Designing a minibinder against a bacterial NadR/Ttd14 AAA domain-containing protein

A tryptophan in a loop was the landmark of this site on a bacterial NadR/Ttd14 AAA domain-containing protein. Nearby lay a glycine-rich loop and helices bearing both charged and nonpolar side chains. Every structure here, and every gain, loss or tie, was computed rather than measured.

Target: MTNPNSDRFFVLTGGPGSGKTTLISALAEAGHATSVEAGRGIIRDQAAIGGTALPWHDTSLFAELMLSWEMRSHAIAMAASGPVWFDRGVPDVIGYASLVGLPVPPHFESAAQKFRYNSRVFILPHWPEIFTQDSERKQDEDEARRTHAAMVASYTACGYDLVEVPRAPVEERLAFVRERSRLP

Starting binder, 67 residues in three helices: MSEEERLLREAMEYMPREALALALSDDASDAAFEAAKREIRAHFRRNGVPFTEEVRLQYIKVSLPLI

Each variant was built on and compared with the baseline, the best design up to that point. All swaps were in the binder.

The first variant was p.Arg41Met, in helix 2, where the arginine lay against target Glu136 and formed a salt bridge with Asp140. This was expected to help and became the baseline. Met41 made no consistent contact, but binder Ala28, Lys37 and Tyr59 now met target Arg40, Asp140 and Glu143, respectively. Removing the arginine may have let its neighbours settle differently.

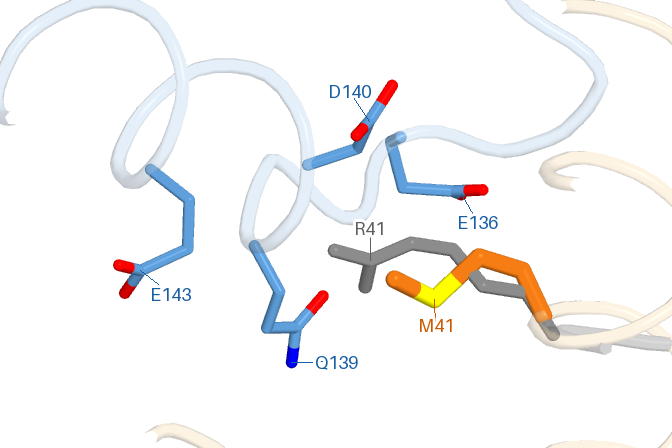
The p.Arg41Met swap near target Glu136 and Asp140, with the old side chain gray, the new one orange and target residues blue. In every panel, a dashed line is a polar contact in that particular model; only those that persist from model to model count as bonds in the text.

Next, p.Lys61Met came with p.Ile67Thr. Lys61, in helix 3, rested on target Pro55, Thr59 and Val100, its backbone hydrogen-bonded to Tyr96. The terminal Ile67 touched target Gly15 and Pro16, with backbone bonds to Lys20 and Arg88. The pair was far inferior by the score. No reliable binding arrangement emerged, so contacts could not tell the swaps apart.

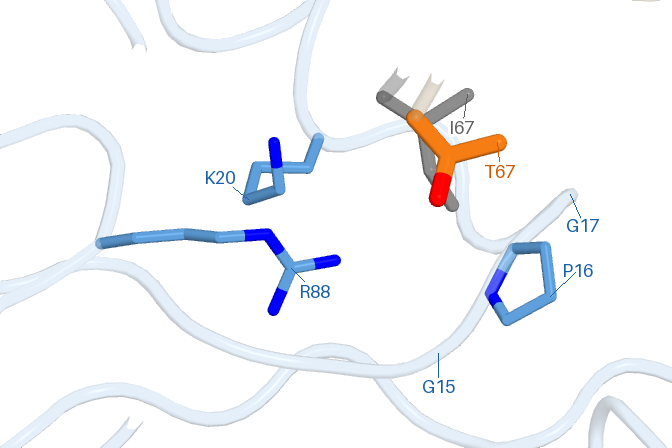
The p.Ile67Thr swap near target Pro16, Lys20 and Arg88.

Another variant combined p.Arg56Gln, p.Leu57Gln and p.Tyr59Phe in helix 3. Arg56 paired with target Glu143 near the like-charged Arg146, Leu57 touched Val100, and Tyr59 lay on Glu143 while hydrogen-bonding to Asp140. These swaps were expected to hurt badly. The binder's placement became uncertain, and loss of the tyrosine hydroxyl was only one possible cause.

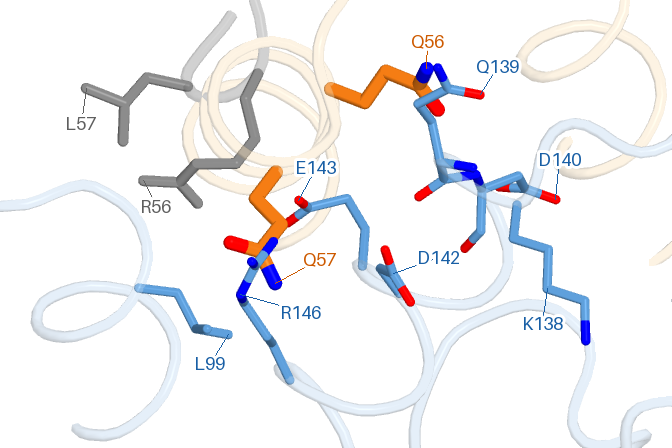
The p.Arg56Gln and p.Leu57Gln swaps, overlaid on the baseline pose, near target Leu99, Glu143 and Arg146.

Then came p.Glu34Ala, p.Leu57Glu and p.Leu64Met. Glu34, in helix 2, sat near the like-charged target Asp140, Leu57 touched Val100, and Leu64, late in helix 3, contacted Tyr96 and Thr147. By the score, this variant was inferior. Ala34 and Glu57 kept no lasting contact, while Met64 additionally reached target Arg88 and Met151. Placing a charge near Val100 may have outweighed that extra packing.

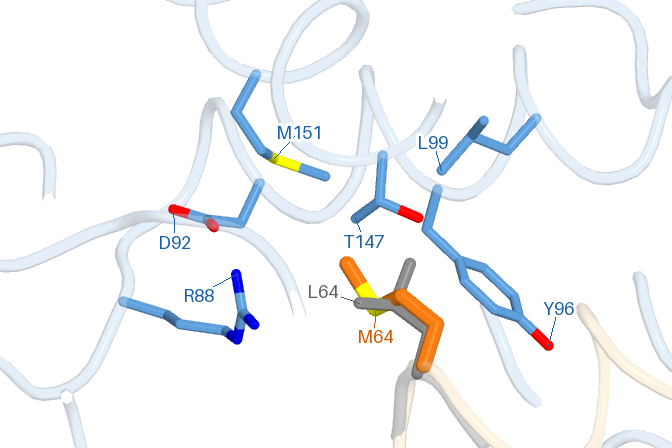
The p.Leu64Met swap among target Arg88, Tyr96, Thr147 and Met151.

The following variant carried p.Ala28Arg, p.Phe33Tyr and p.Leu64Phe. Ala28, in the loop after helix 1, touched target Arg40, Phe33 in helix 2 touched Pro16, and Leu64 met Tyr96 and Thr147. It proved superior by the score, and all three swaps were kept. Arg28 formed a salt bridge with target Glu37 despite lying against Arg40, Tyr33 stayed on Pro16, and Phe64 added Arg88, Leu99 and Met151. Binder Asp30 lost its contacts. The new charge pair and a better-filled pocket were both plausible reasons for the gain.

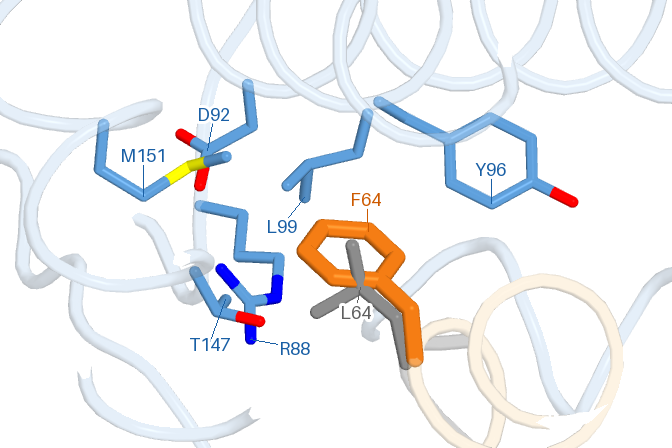
The p.Leu64Phe swap among target Arg88, Tyr96, Leu99 and Met151.

In the same loop as Arg28, p.Asp27Thr replaced a residue hydrogen-bonded to target Arg40 through the backbone. This single swap was expected to hurt severely, and it left no dependable pose. Aspartate may have shaped the loop or offset the nearby positive charges in a way that branched, neutral threonine could not.

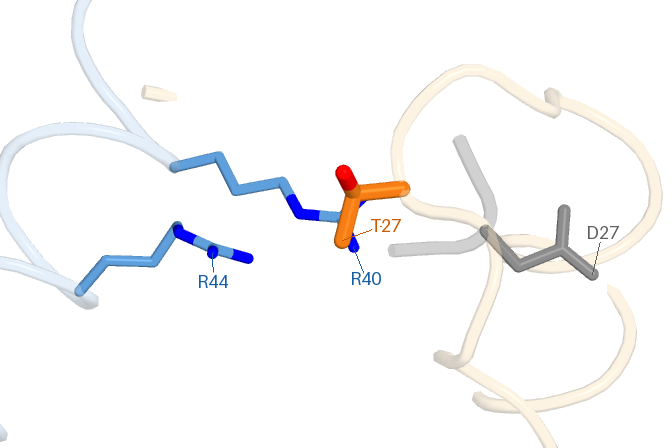
The p.Asp27Thr swap, overlaid on the baseline pose, beside target Arg40 and Arg44.

With p.Ala42Gly, helix 2 gave up a methyl group that only grazed target Glu136. The score was about level, so the baseline stood. Gly42 had no regular contact, and there had apparently been little to lose.

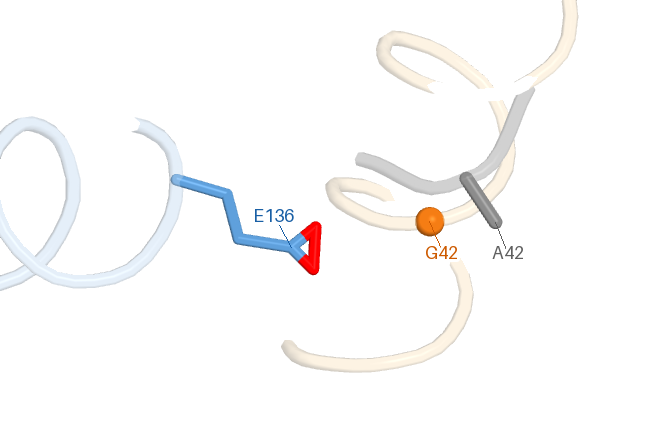
The p.Ala42Gly swap near target Glu136.

Next were p.Arg28Asp, p.Tyr59Gln and p.Phe64Gln. Arg28 paired with target Glu37, Tyr59 engaged Asp140 and Glu143, and Phe64 filled the pocket beside Tyr96. The result was greatly inferior by the score, with no trustworthy placement. Reversing a charge next to Glu37 or removing either aromatic ring could have been responsible.

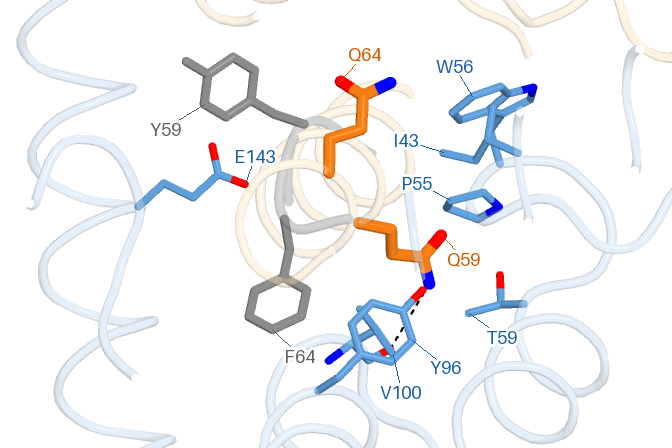
The p.Phe64Gln and p.Tyr59Gln swaps, with target Trp56, Tyr96 and Glu143.

Two earlier swaps, p.Leu57Gln and p.Ile67Thr, were then paired. Leu57 touched target Val100, and Ile67 lay on Pro16 with backbone bonds to Lys20 and Arg88. They were expected to make little difference and were not kept. Gln57 skimmed the Val100 area, while Thr67 preserved the isoleucine's contacts and added a hydrogen bond to Arg88. Binder Arg56 also lost its salt bridge to target Glu143, and Lys37 gained one. This tolerance shifted suspicion for the earlier setbacks toward the accompanying swaps, including p.Lys61Met.

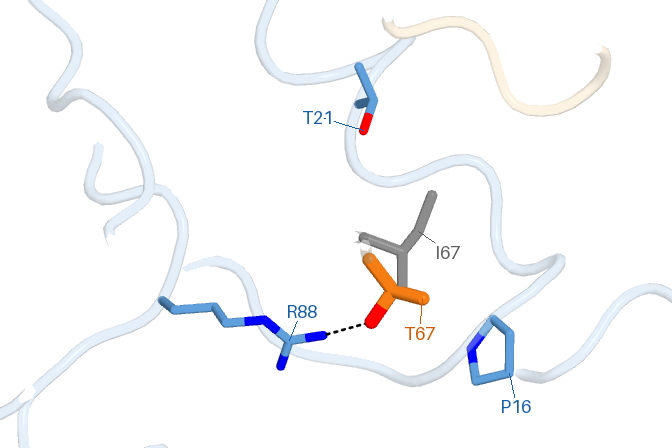
The p.Ile67Thr swap beside target Pro16, Thr21 and Arg88.

The next variant joined p.Ser25Asp with p.Pro65Leu. Ser25, just after helix 1, made a backbone bond to target Arg44. Pro65, in helix 3, nestled among Gly39, Pro55, Phe62 and Tyr96, with a backbone bond to Arg40. Together the swaps were expected to hurt a great deal. Asp25 only brushed Arg44, and Leu65 reached target Met66 but lost Gly39 and the Arg40 bond. Leucine may have been too bulky to let the backbones meet, though the serine's loss could also have mattered.

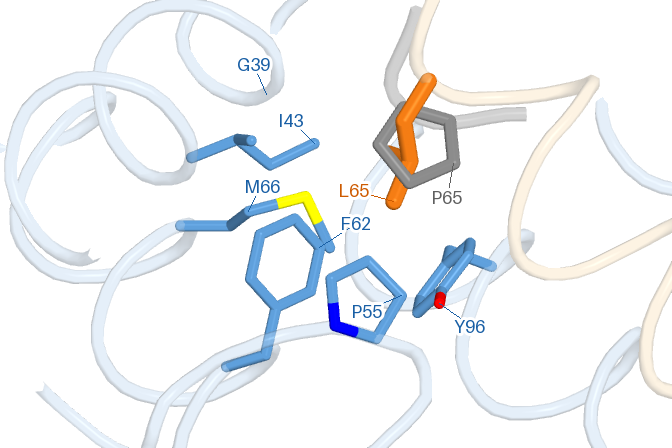
The p.Pro65Leu swap among target Gly39, Phe62, Met66 and Tyr96.

Then p.Leu22Tyr, p.Arg45Leu and p.Pro65Ala were combined. Leu22 in helix 1 grazed target Arg40, Arg45 in helix 2 paired with Glu136, and Pro65 sat in its largely aromatic niche. This set was inferior by the score. Tyr22 made a backbone bond to Arg40, and Leu45 touched Glu136 without a salt bridge. Ala65 kept its backbone bond but lost Gly39 and Tyr96, and binder Val62 left target Trp56. Alanine perhaps underfilled a space that proline fitted.

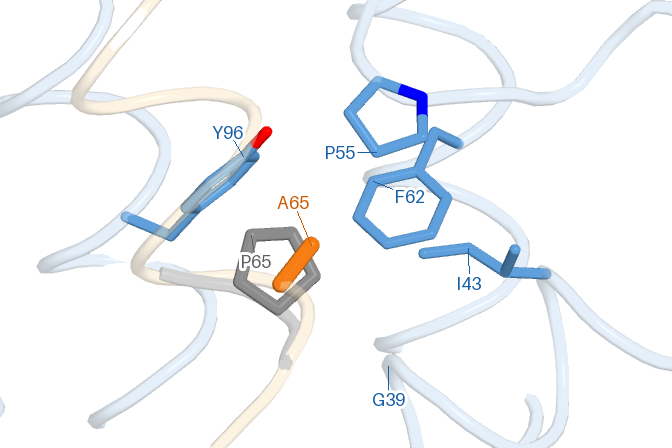
The p.Pro65Ala swap among target Gly39, Pro55, Phe62 and Tyr96.

Another variant paired p.Pro16Ala with p.Arg56Gln. Binder Pro16, in helix 1, rested on target Trp56, and binder Arg56 paired with Glu143 close to Arg146. The pair was expected to help and became the baseline. Ala16 stayed on the tryptophan, and Gln56 hydrogen-bonded to target Asp142. Binder Tyr33 and Lys37 engaged Glu143, while Tyr59 lost its bond to Asp140. Less repulsion from Arg146, or a more regular helix 1, could have explained the gain. Either way, glutamine at 56 was evidently acceptable in this setting.

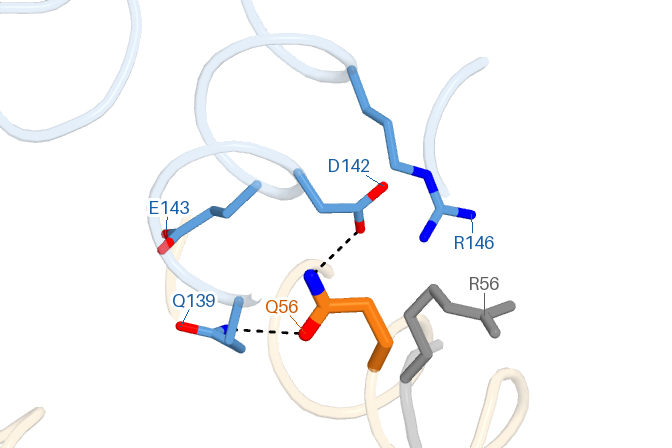
The p.Arg56Gln swap near target Asp142, Glu143 and Arg146.

In helix 3, p.Ile60His replaced a side chain lying on target Leu99, Glu143 and Arg146. It roughly tied by the score and was not adopted. His60 touched the same residues, suggesting that this partly polar patch accepted either chemistry.

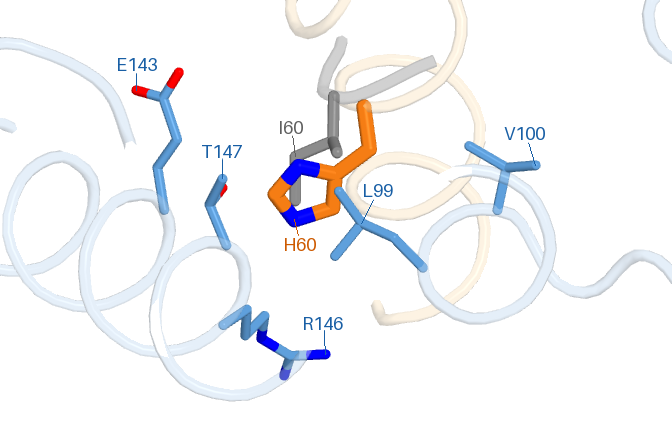
The p.Ile60His swap beside target Leu99, Glu143 and Arg146.

Next came p.Glu34Met, p.Lys61His and p.Phe64Tyr. Glu34 was near target Asp140, Lys61 lay across Pro55, Thr59 and Val100, and Phe64 contacted Arg88, Tyr96, Thr147 and Met151. The score rated this variant far inferior. Met34 touched Asp140, His61 hydrogen-bonded to Thr59 but lost Pro55, and Tyr64 added bonds to Arg88 and the Asp92 backbone. The contacts did not explain so large a drop, although burying a hydroxyl or losing the lysine might have been costly.

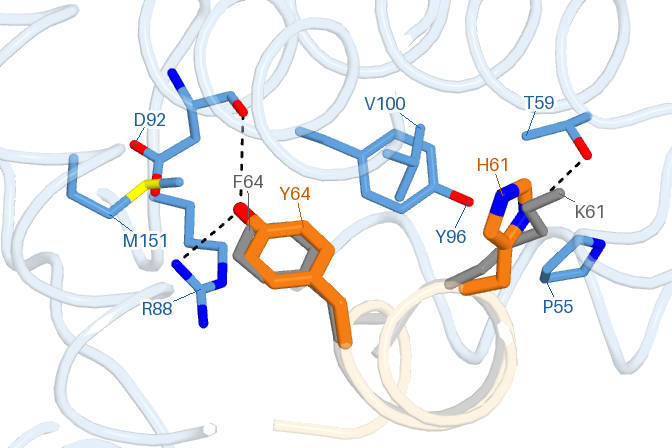
The p.Phe64Tyr and p.Lys61His swaps near target Thr59, Arg88, Asp92 and Tyr96.

At the end of helix 1, p.Leu22Ala, p.Ala23Val and p.Leu24Gln came together. The leucines lay on target Arg40 and Arg44, respectively, and Ala23 touched Ile43 with a backbone bond to Arg44. This was expected to hurt. Ala22 lost contact, Gln24 just reached target Ala47, and Val23 touched Arg40, Ile43 and Arg44. Backbone bonds from binder positions 23, 25 and 27 disappeared, so the altered packing probably displaced the loop.

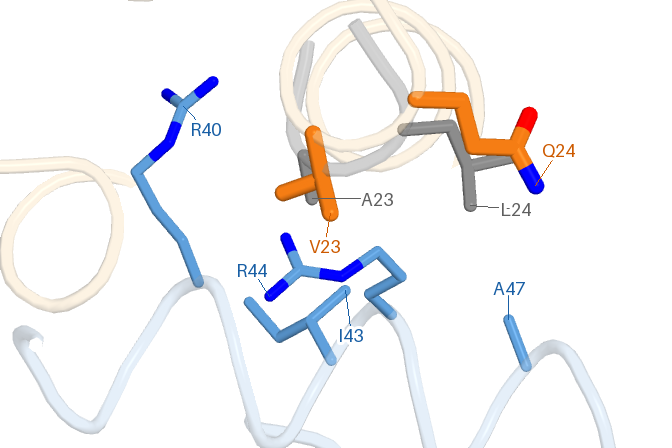
The p.Ala23Val and p.Leu24Gln swaps near target Arg40, Ile43 and Arg44.

A further variant carried p.Arg28Glu, p.Leu66Phe and p.Ile67Val. Arg28 paired with target Glu37, Leu66 lay on Arg40 with a backbone bond, and Ile67 touched Gly15 and Pro16. It came out inferior by the score. Glu28 formed salt bridges with Arg40 and Arg44 instead, Phe66 added Gly39 and Ile43, and Val67 lost Gly15. Binder positions 27 and 66 both lost their backbone bonds to Arg40, which the new charge pairs apparently did not repay.

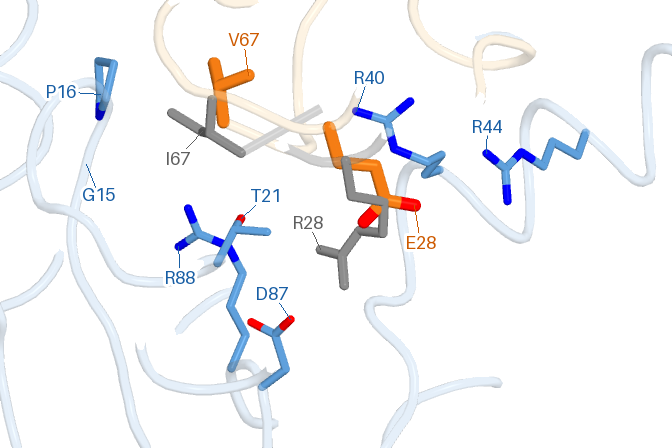
The p.Ile67Val and p.Arg28Glu swaps near target Pro16, Arg40 and Arg44.

The best design carried p.Pro16Ala, p.Ala28Arg, p.Phe33Tyr, p.Arg41Met, p.Arg56Gln and p.Leu64Phe. It was far superior to the start by the score, with a confidently predicted interface.

Final binder: MSEEERLLREAMEYMAREALALALSDDRSDAAYEAAKREIMAHFRRNGVPFTEEVQLQYIKVSFPLI

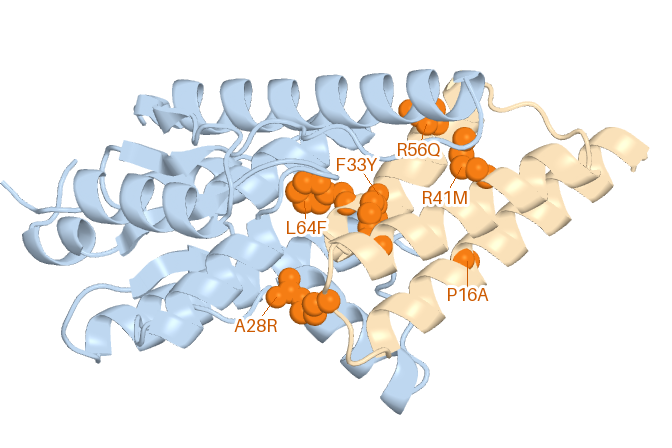
The final complex, target pale blue and binder pale orange, with side chains that differ from the start as orange spheres.

The predictions favored a close-fitting end to the binder's helix 3, with Lys61 across target Pro55 and Val100, Phe64 beside Tyr96 and Met151, and compact Pro65 against Phe62. Nonpolar binder residues 16, 19, 20 and 62 covered target Trp56. Binder Leu22, Ala23, Leu24, Ser25 and Asp27 supplied packing and backbone bonds around target Arg40 and Arg44, while Arg28 paired with Glu37. Along the target's acidic stretch from Glu136 to Glu143, the favored binder offered positive Lys37, Arg38 and Arg45, aromatic Tyr33 and Tyr59, and neutral Met41 and Gln56. Binder positions 42, 57, 60 and 67 tolerated some change.

The clearest thing to avoid was threonine at binder position 27. Evidence from combined swaps also argued against replacing Tyr59, Lys61 or Pro65, putting an acid at 28 or a polar group at 64, and trading backbone bonds to target Arg40 and Arg44 for extra side-chain contacts.